# An antibody Fv against a YhbY family RNA-binding protein

The surface this antibody covers combines a helix rich in alanine, a neighbouring strand and an acidic stretch near the C-terminus. It belongs to a YhbY family RNA-binding protein from a Myxococcales bacterium. All structures and outcomes here come from computer predictions evaluated at the interface, not from measurements.

Target: MAPSTKDLAGFQRRHLRKLAHSRKPIVFVGDAGVSDAVVAALDAALADHELVKVKLPGAEGKKALAAELAKRSSANLCGLVGHMAILFRPDPDESQIDLPTREN

Starting Fv: VH: QVQLVQSGAEVKKPGASVKVSCKASGYNFLATFLHWVRQAPGQGLEWMGETLVADGTTTYNEKFKGKATMTRDTSTSTAYMELSSLRSEDTAVYYCTIRLVDERDKEYWGQGTLVTVSS VL: DIVMTQTPLSLSVTPGQPASISCRSSQSPVDGGVTIRIEWYLQKPGQSPKLLIYKNKNRASGVPDRFSGSGSGTDFTLKISRVEAEDVGVYYCFQKGLDPSTFGQGTKLEIK

Structure prediction before any mutation:
């Protein structure tokens, strides 16, 4: 099954940010930036949890780092809150997280 | 071949500590979570926690916080679990286990390490 | 912690007959939150546990097609369509999705 390529709507990103609020970061970006090891860790975390917080170093270039993380992991960037990038990559067969719709 | 080889059986007295090792080979050690599972004699399985090996971040089952400490050494491809303040209730077989990101239909288990705590 | 309750705890089955094991969660997922995903394991005497089913219904590598998993929400089932002597052991369900991940208490299957 190919992974989903669907973009998230704004209300869906807000939902995921809310769901991630109580989660602890489990992937950490250090001085080397978005290294191959960081991407491997992120790939494992996304495969197991679908929704992952990544702790970024300091304030410098955090938007660029978050974008690079999303691109290299084929994940959706749901937000950048403080020094945390919130990334979502649903299981291509069946996600464990049911995203809201605007139909109501 | 993917292998997880655990350290040998241990006999300890109450109040001591023990450190169980799990040496990994045949795959990229950094690219997985490594989980610890215990099984007391004649009892079921209990999930104890997991380590994201690349950065060492560990998520514990709350029951084992303060009892277990999970670490790893990336230079030797070895995960560790240390149990402190051992009691007789800690007598169990302790397993390490992994699932590869690109092989979700397979799971690899260590052979288990019996830790016996007796006076 | 979330409790996964297996029923029955013990089964004695004539070879060739079907068997069914239920696994029920003590908690429901929150709407819009993380759903429950079940794995099934078999532990034969003296061996490490082995994965049978992942993602509720997918058979692990090398698992015969007489094993099937089903269910969603809080109720999940492992079925063996025709029990064989090699199926003896203890079966565990394992939930992912609600923290902490937890095993059921196990179901011992014997041949009568």
């Amino acid at each position: 099954m190919a992974p989903s390529t669907k973009d998230l709507a704004g209300f869906q990103r807000r939902h995921l940010r809310k769901l991630a609020h109580s989660r602890k970061p489990i992937v950490f970006v250090g001085d080397a930036g978005v290294s191959d090891a960081v991407v491997a860790a992120l790939d494992a975390a996304l495969a197991d949890h679908e929704l992952v917080k990544v702790k970024l170093p300091g304030a410098e270039g955090k938007k660029a780092l978050a974008a690079e993380l999303a691109k290299r992991s084929s994940a959706n960037l749901c937000g950048l809150v403080g020094h945390m990038a919130i990334l979502f990559r649903p299981d291509p067969d069946e996600s464990q997280i049911d995203l809201p719709t605007r139909e109501n | 071949q993917v292998q997880l080889v655990q350290s040998g059986a241990e006999v300890k007295k109450p109040g001591a500590s023990v450190k169980v090792s799990c040496k990994a080979s045949g795959y990229n050690f950094l690219a997985t979570f490594l989980h610890w599972v215990r099984q007391a004699p004649g009892q079921g399985l209990e999930w104890m926690g997991e380590t994201l090996v690349a950065d060492g971040t560990t998520t514990y089952n709350e029951k084992f916080k303060g009892k277990a400490t999970m670490t790893r050494d990336t230079s030797t491809s070895t995960a560790y679990m240390e149990l402190s303040s051992l009691r007789s209730e800690d007598t169990a077989v302790y397993y390490c286990t992994i699932r590869l990101v690109d092989e979700r239909d397979k799971e690899y288990w260590g052979q288990g390490t019996l830790v016996t705590v007796s006076s | 912690d979330i409790v996964m309750t297996q029923t029955p705890l013990s089964l004695s089955v004539t070879p060739g007959q079907p068997a069914s094991i239920s696994c029920r969660s003590s908690q429901s997922p929150v709407d819009g939150g993380v759903t429950i995903r079940i794995e099934w394991y078999l532990q034969k005497p003296g061996q490490s546990p082995k994965l049978l089913i992942y993602k509720n219904k997918n058979r692990a590598s090398g698992v015969p097609d007489r094993f099937s998993g089903s269910g969603s929400g809080t109720d999940f089932t492992l079925k063996i369509s025709r029990v064989e002597a090699e199926d003896v052991g203890v079966y565990y369900c394992f939930q992912k999705g609600l923290d902490p991940s937890t095993f059921g208490q196990g179901t011992k299957l014997e041949i009568k």

Antibody residues are marked HC (heavy chain) or LC (light chain), and unmarked residues belong to the target. Numbering is sequential along each chain. Each mutant is built on and compared with the parent sequence, the best design up to that point.

## HC Val53Thr + HC Asp55Val + LC Leu98Phe

What do two substitutions in CDR-H2 and one in CDR-L3 do together?

Prediction: Computed binding goes up, and this mutant becomes the parent sequence. HC Asp55 only grazes Ile26, Val27 and Phe28, whereas valine packs against Ala41. A nonpolar side chain plausibly suits this nonpolar patch better than a carboxylate. Neither other position makes lasting contact before or after, but the credit cannot be divided.

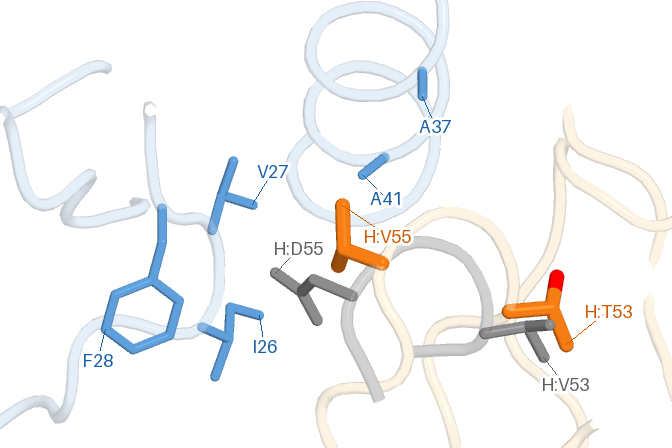
HC Asp55Val + HC Val53Thr near Ile26, Phe28 and Ala41, with old side chains gray, new ones orange and target residues blue. Only one of the repeated predictions is pictured each time, with dashes for its possible hydrogen bonds; the text counts only contacts that most of the models share.

## HC Thr58Val

Does replacing a hydroxyl with a methyl group matter at this CDR-H2 position?

Prediction: Computed binding is essentially unchanged, and the parent sequence stays. Neither residue holds a contact with the target, which probably explains the indifference.

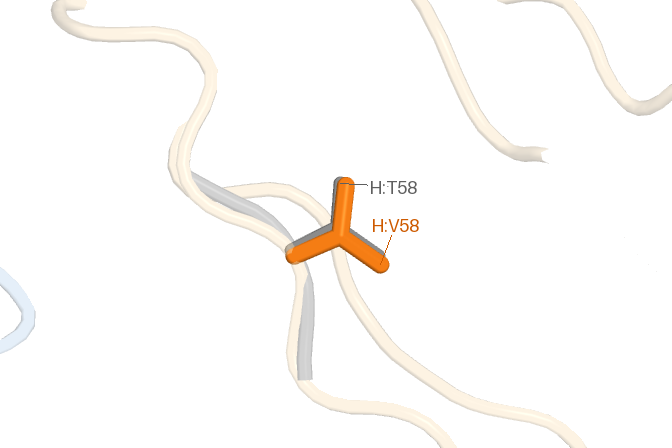
HC Thr58Val, with no target residue close enough to draw.

## LC Asn58Lys

What does a positive charge do here in CDR-L2?

Prediction: The modelled interaction is about as strong as before, so the substitution is dropped. Asparagine has no lasting contact, while lysine lies against Asp93 and forms a salt bridge with it. Neighbouring LC Lys57 loses its bridge to Glu94, however, so one ion pair may simply replace another.

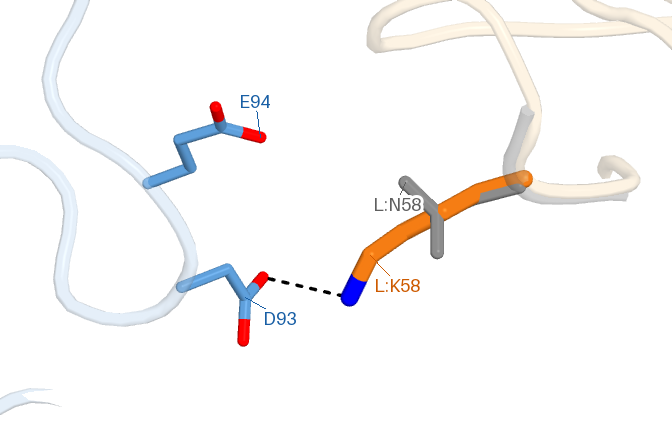
LC Asn58Lys beside Asp93 and Glu94.

## LC Asp31Asn

What happens when this CDR-L1 side chain loses its charge?

Prediction: Computed binding holds level, and the parent sequence is kept. Neither the acid nor the amide engages the target steadily, so the charge seems to matter little.

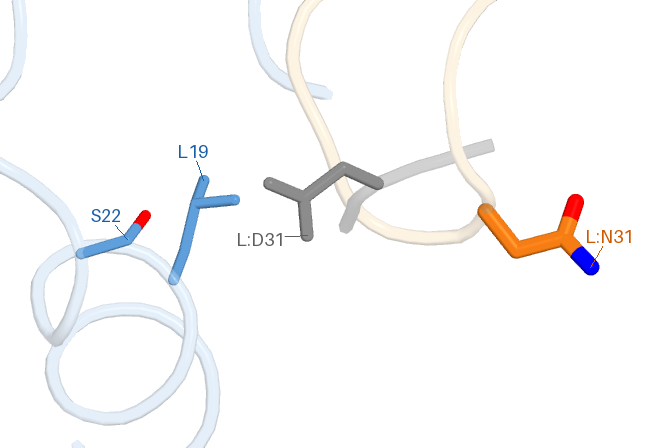
LC Asp31Asn near Leu19 and Ser22.

## HC Leu52Gly

How does the interface respond to removing this CDR-H2 side chain?

Prediction: The modelled interaction gets much weaker, and the mutant is discarded. Leucine rests on Ala41, while glycine makes no lasting contact. HC Val55 also leaves Ala41, and HC Phe33 comes away from Asp48 and His49. Despite new contacts elsewhere, the spreading losses suggest that leucine supports its neighbours against the helix.

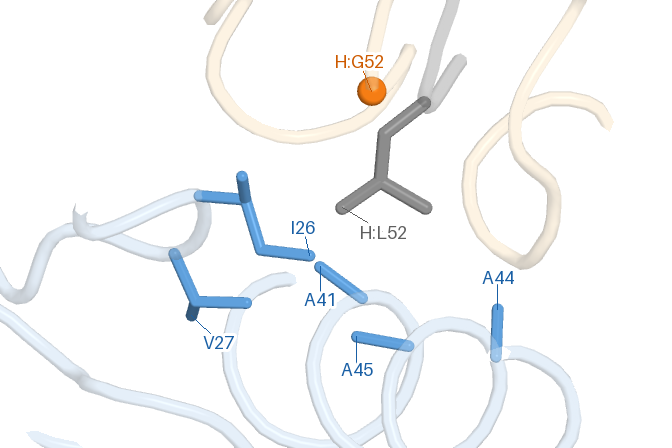
HC Leu52Gly near Ile26, Ala41, Ala44 and Ala45.

## HC Phe33Leu + HC Val55Leu + LC Gly97Arg

What follows from leucines in CDR-H1 and CDR-H2, with an arginine in CDR-L3?

Prediction: The trio is predicted to diminish binding and is set aside. HC Phe33 spans Ile26, Ala44, Ala45, Asp48 and His49, but leucine reaches only Asp48. HC Leu55 extends its contacts beyond Ala41 to Val27, Ala37 and Val38. LC Gly97 merely brushes Gln96, whereas arginine brings a positive charge near Arg23. Lost ring packing, charge repulsion and hydrogen bonds lost between LC Thr35 and Gln96 could all contribute.

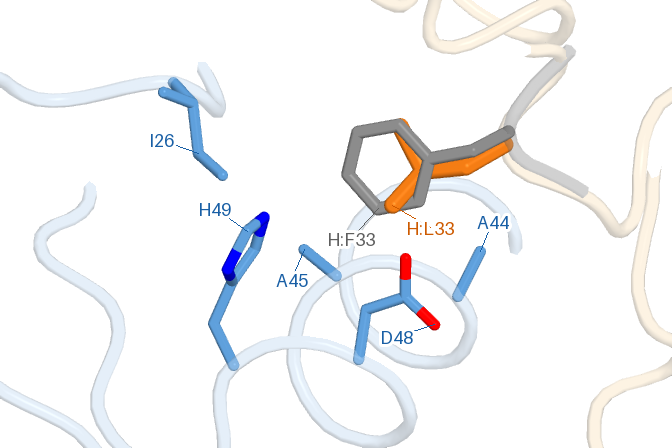
HC Phe33Leu near Ile26, Ala44, Ala45, Asp48 and His49.

## HC Ala54Gly

What is the effect of taking a methyl group out of CDR-H2?

Prediction: This substitution is predicted to strengthen binding and joins the parent sequence. Alanine packs against Ala41, while glycine only skims Ala37 and Ala41. HC Val101 gains contact with Asp43, but also does so in mutants that bring no benefit. The contacts leave the result unexplained, though glycine may let the loop settle more comfortably.

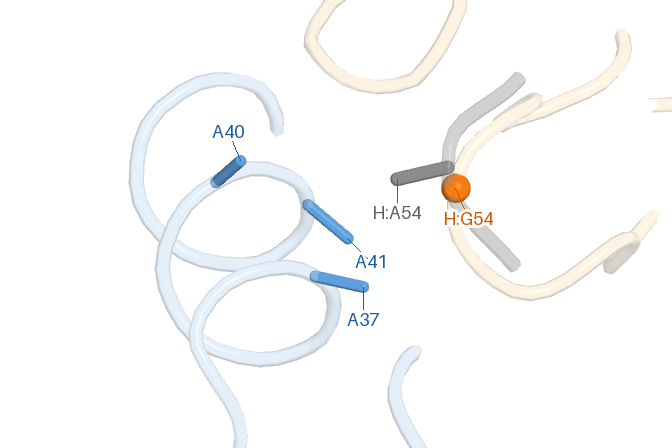
HC Ala54Gly near Ala37, Ala40 and Ala41.

## HC Arg104Tyr + LC Gly32Met + LC Arg37Tyr

How do tyrosines in CDR-H3 and CDR-L1 fare alongside a CDR-L1 methionine?

Prediction: Computed binding goes down sharply, so none is kept. LC Arg37 forms salt bridges with Glu50 and Asp91, whereas tyrosine hydrogen-bonds to Glu50 and the backbone of Glu94 and Gln96. At HC 104, a bridge to Asp91 gives way to a hydrogen bond with Asp48. LC Met32 keeps glycine's backbone bond to His15 and adds contact with Leu19. Neutral rings probably complement this acidic patch less well, though no substitution is isolated.

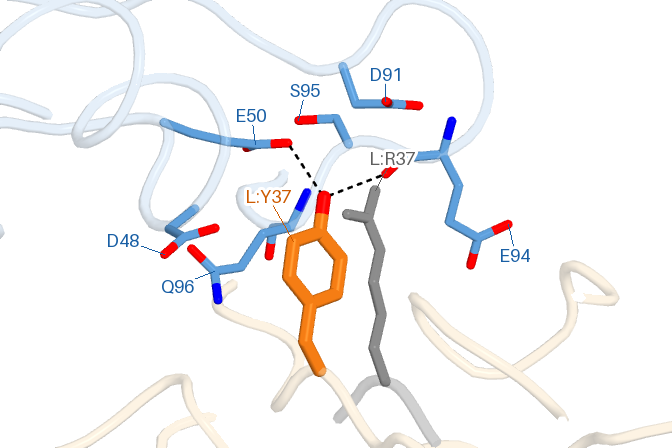
LC Arg37Tyr near Glu50, Asp91, Glu94 and Gln96.

## HC Leu52Val

What does a shorter, beta-branched side chain do at this CDR-H2 position?

Prediction: There is a large predicted loss, and leucine stays. Valine still touches Ala41, but HC Phe33 loses Asp48, as it does with glycine here. That small change hardly explains so large an effect. Together, the two mutants suggest that leucine's length and shape matter beyond being nonpolar.

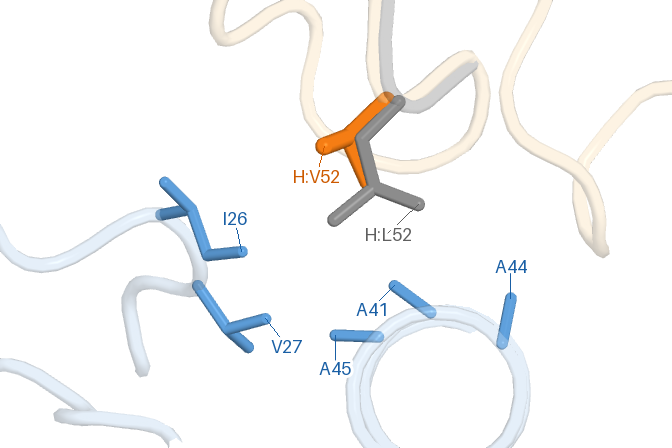
HC Leu52Val near Ile26, Ala41, Ala44 and Ala45.

## LC Asn58Lys with HC Gly54 in place

How does the CDR-L2 lysine behave in the updated parent sequence?

Prediction: Computed binding barely moves, and the mutant is not adopted. The same trade recurs: lysine pairs with Asp93, which asparagine does not engage, while LC Lys57 gives up Glu94.

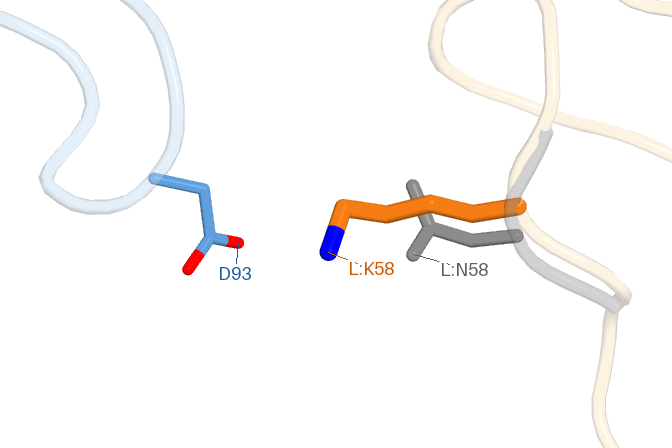
LC Asn58Lys beside Asp93.

## HC Val101Asn + LC Gly32His + LC Lys96Val

What comes of changing CDR-H3, CDR-L1 and CDR-L3 at once?

Prediction: The combination is predicted to weaken binding and goes no further. HC Val101 lies against Asp43, Ala44 and Ala47. Asparagine hydrogen-bonds to Asp43 and keeps Ala44 but loses Ala47, perhaps because an amide suits alanine methyl groups poorly. LC His32 loses glycine's bond to His15 and just grazes Leu19. LC Val96 retains lysine's backbone bond to Gln96 but removes a positive charge near an acidic surface. Any of the three may contribute.

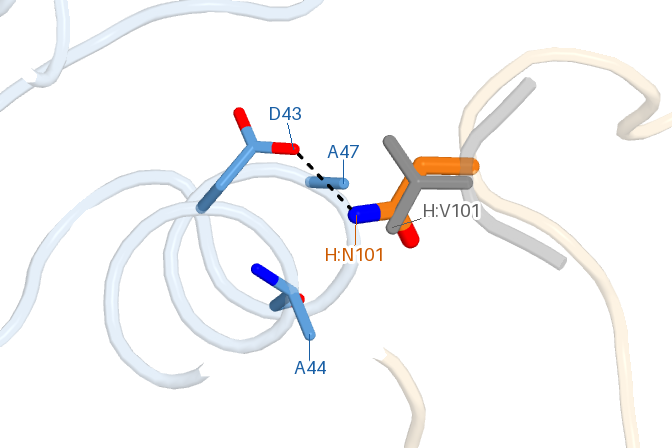
HC Val101Asn near Asp43, Ala44 and Ala47.

## HC His35Leu + HC Val55Phe + LC Thr35Pro

What do three nonpolar replacements in CDR-H1, CDR-H2 and CDR-L1 bring?

Prediction: The modelled interaction gets far weaker, leaving the parent sequence in place. LC Thr35 hydrogen-bonds to Gln96 through both backbone and side chain. Proline, lacking a backbone NH and a hydroxyl, keeps only the packing, and nearby LC Arg37 loses its bridge to Glu50. HC Phe55 contacts Phe28 instead of Ala41, and HC Leu35 loses histidine's faint touch on Asp48. Proline is a plausible cause, but is not tested alone.

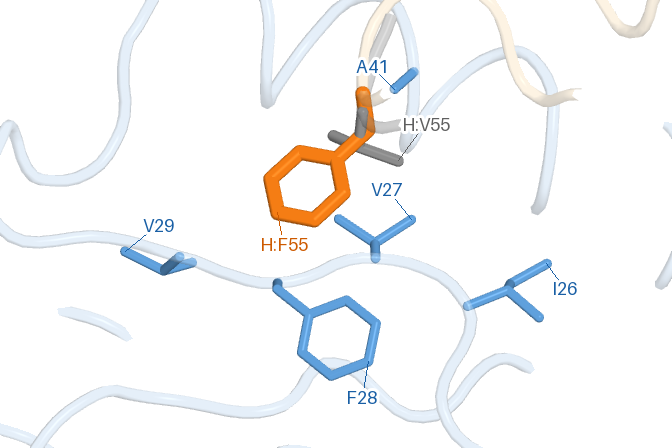
HC Val55Phe near Ile26, Phe28 and Ala41.

## HC Phe33Tyr + HC Glu50Gln + LC Gly32Gln

What results from a tyrosine in CDR-H1 and glutamines in CDR-H2 and CDR-L1?

Prediction: No clear predicted gain or loss emerges, so the parent sequence stands. HC Tyr33 keeps Ala45, Asp48 and His49 and adds a hydrogen bond to His49, but loses Ile26 and Ala44. HC Gln50 makes no lasting contact, removing glutamate's like-charge approach to Asp48. LC Gln32 gives up the His15 bond and only brushes Leu19. These effects may offset one another.

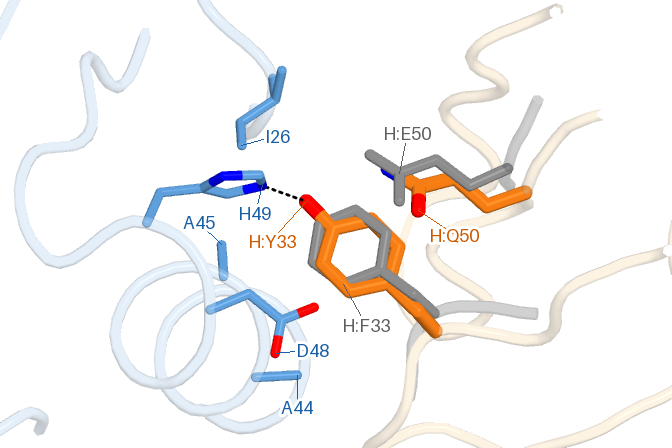
HC Phe33Tyr + HC Glu50Gln near Ala45, Asp48 and His49.

## LC Asp31Glu + LC Asn58Lys + LC Pro100Thr

What does one substitution in each light-chain CDR do?

Prediction: Together they are predicted to boost binding, and all three enter the parent sequence. LC Lys58 gains packing against Asp93, while LC positions 31 and 100 have no lasting contact before or after. Elsewhere, HC Leu30 meets Ala37, LC Lys96 pairs with Asp48 and LC Phe98 packs against Arg23, though HC Phe33 loses Ile26. Since the lysine alone makes little difference, its companions may help indirectly, perhaps by reshaping their loops.

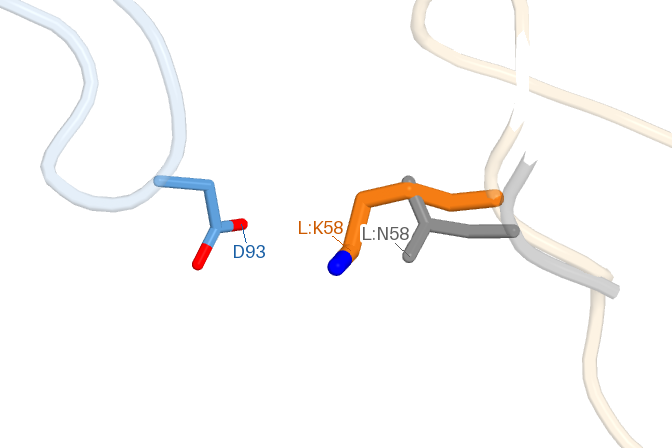
LC Asn58Lys beside Asp93.

## HC Arg104Thr + LC Thr35Ser + LC Phe98Leu

How do smaller side chains fare in CDR-H3, CDR-L1 and CDR-L3?

Prediction: Computed binding stays about the same, and the mutant is not carried forward. HC Thr104 loses arginine's salt bridge, here with Asp48, suggesting that this pairing is dispensable. LC Ser35 preserves threonine's hydrogen bonds to Gln96. LC Leu98 keeps Arg23 and His49 but loses Ile26, which HC Phe33 and HC Leu52 pick up, possibly compensating.

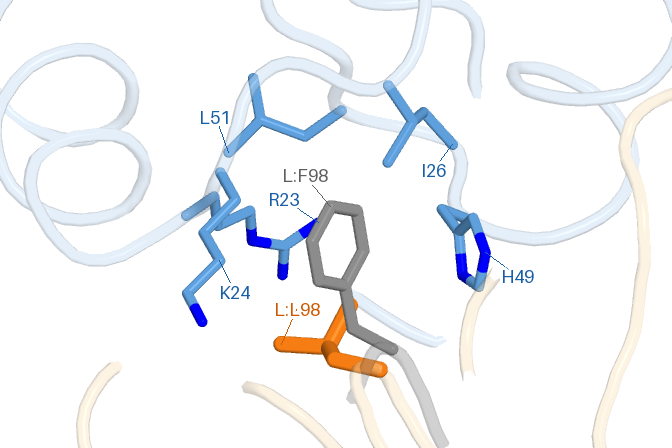
LC Phe98Leu near Arg23, Ile26 and His49.

## The resulting design

The best design carries HC Val53Thr + HC Ala54Gly + HC Asp55Val + LC Asp31Glu + LC Asn58Lys + LC Leu98Phe + LC Pro100Thr. It shows a large predicted gain over the start, with a confidently modelled interface.

Final Fv: VH: QVQLVQSGAEVKKPGASVKVSCKASGYNFLATFLHWVRQAPGQGLEWMGETLTGVGTTTYNEKFKGKATMTRDTSTSTAYMELSSLRSEDTAVYYCTIRLVDERDKEYWGQGTLVTVSS VL: DIVMTQTPLSLSVTPGQPASISCRSSQSPVEGGVTIRIEWYLQKPGQSPKLLIYKNKKRASGVPDRFSGSGSGTDFTLKISRVEAEDVGVYYCFQKGFDTSTFGQGTKLEIK

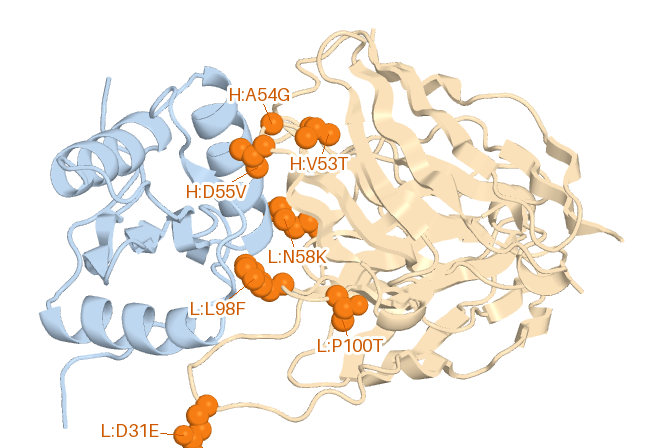
The final complex, with the target pale blue, the antibody pale orange and side chains that differ from the start as orange spheres.

## What this target wants from a binder

Along the helix from Ala37 to His49, the predictions favor closely fitted, mostly nonpolar side chains: an aromatic ring at HC 33, leucine at HC 52, and valines at HC 55 and HC 101. Single substitutions give the firmest evidence, supporting leucine at HC 52 and glycine at HC 54. The other preferences are inferred from combinations.

Around Glu50 and the stretch from Asp91 to Gln96, they favor positive charge and backbone pairing. LC Arg37, LC Lys55 and LC Lys57 supply salt bridges, while threonine or serine at LC 35 hydrogen-bonds to Gln96. An added lysine nearby may only trade one bridge for another.

The predictions argue most clearly against shortening HC Leu52. More tentatively, they advise against losing the HC 33 ring, removing the charge of LC Arg37, putting proline at LC 35 or placing a positive charge beside the target's Arg23.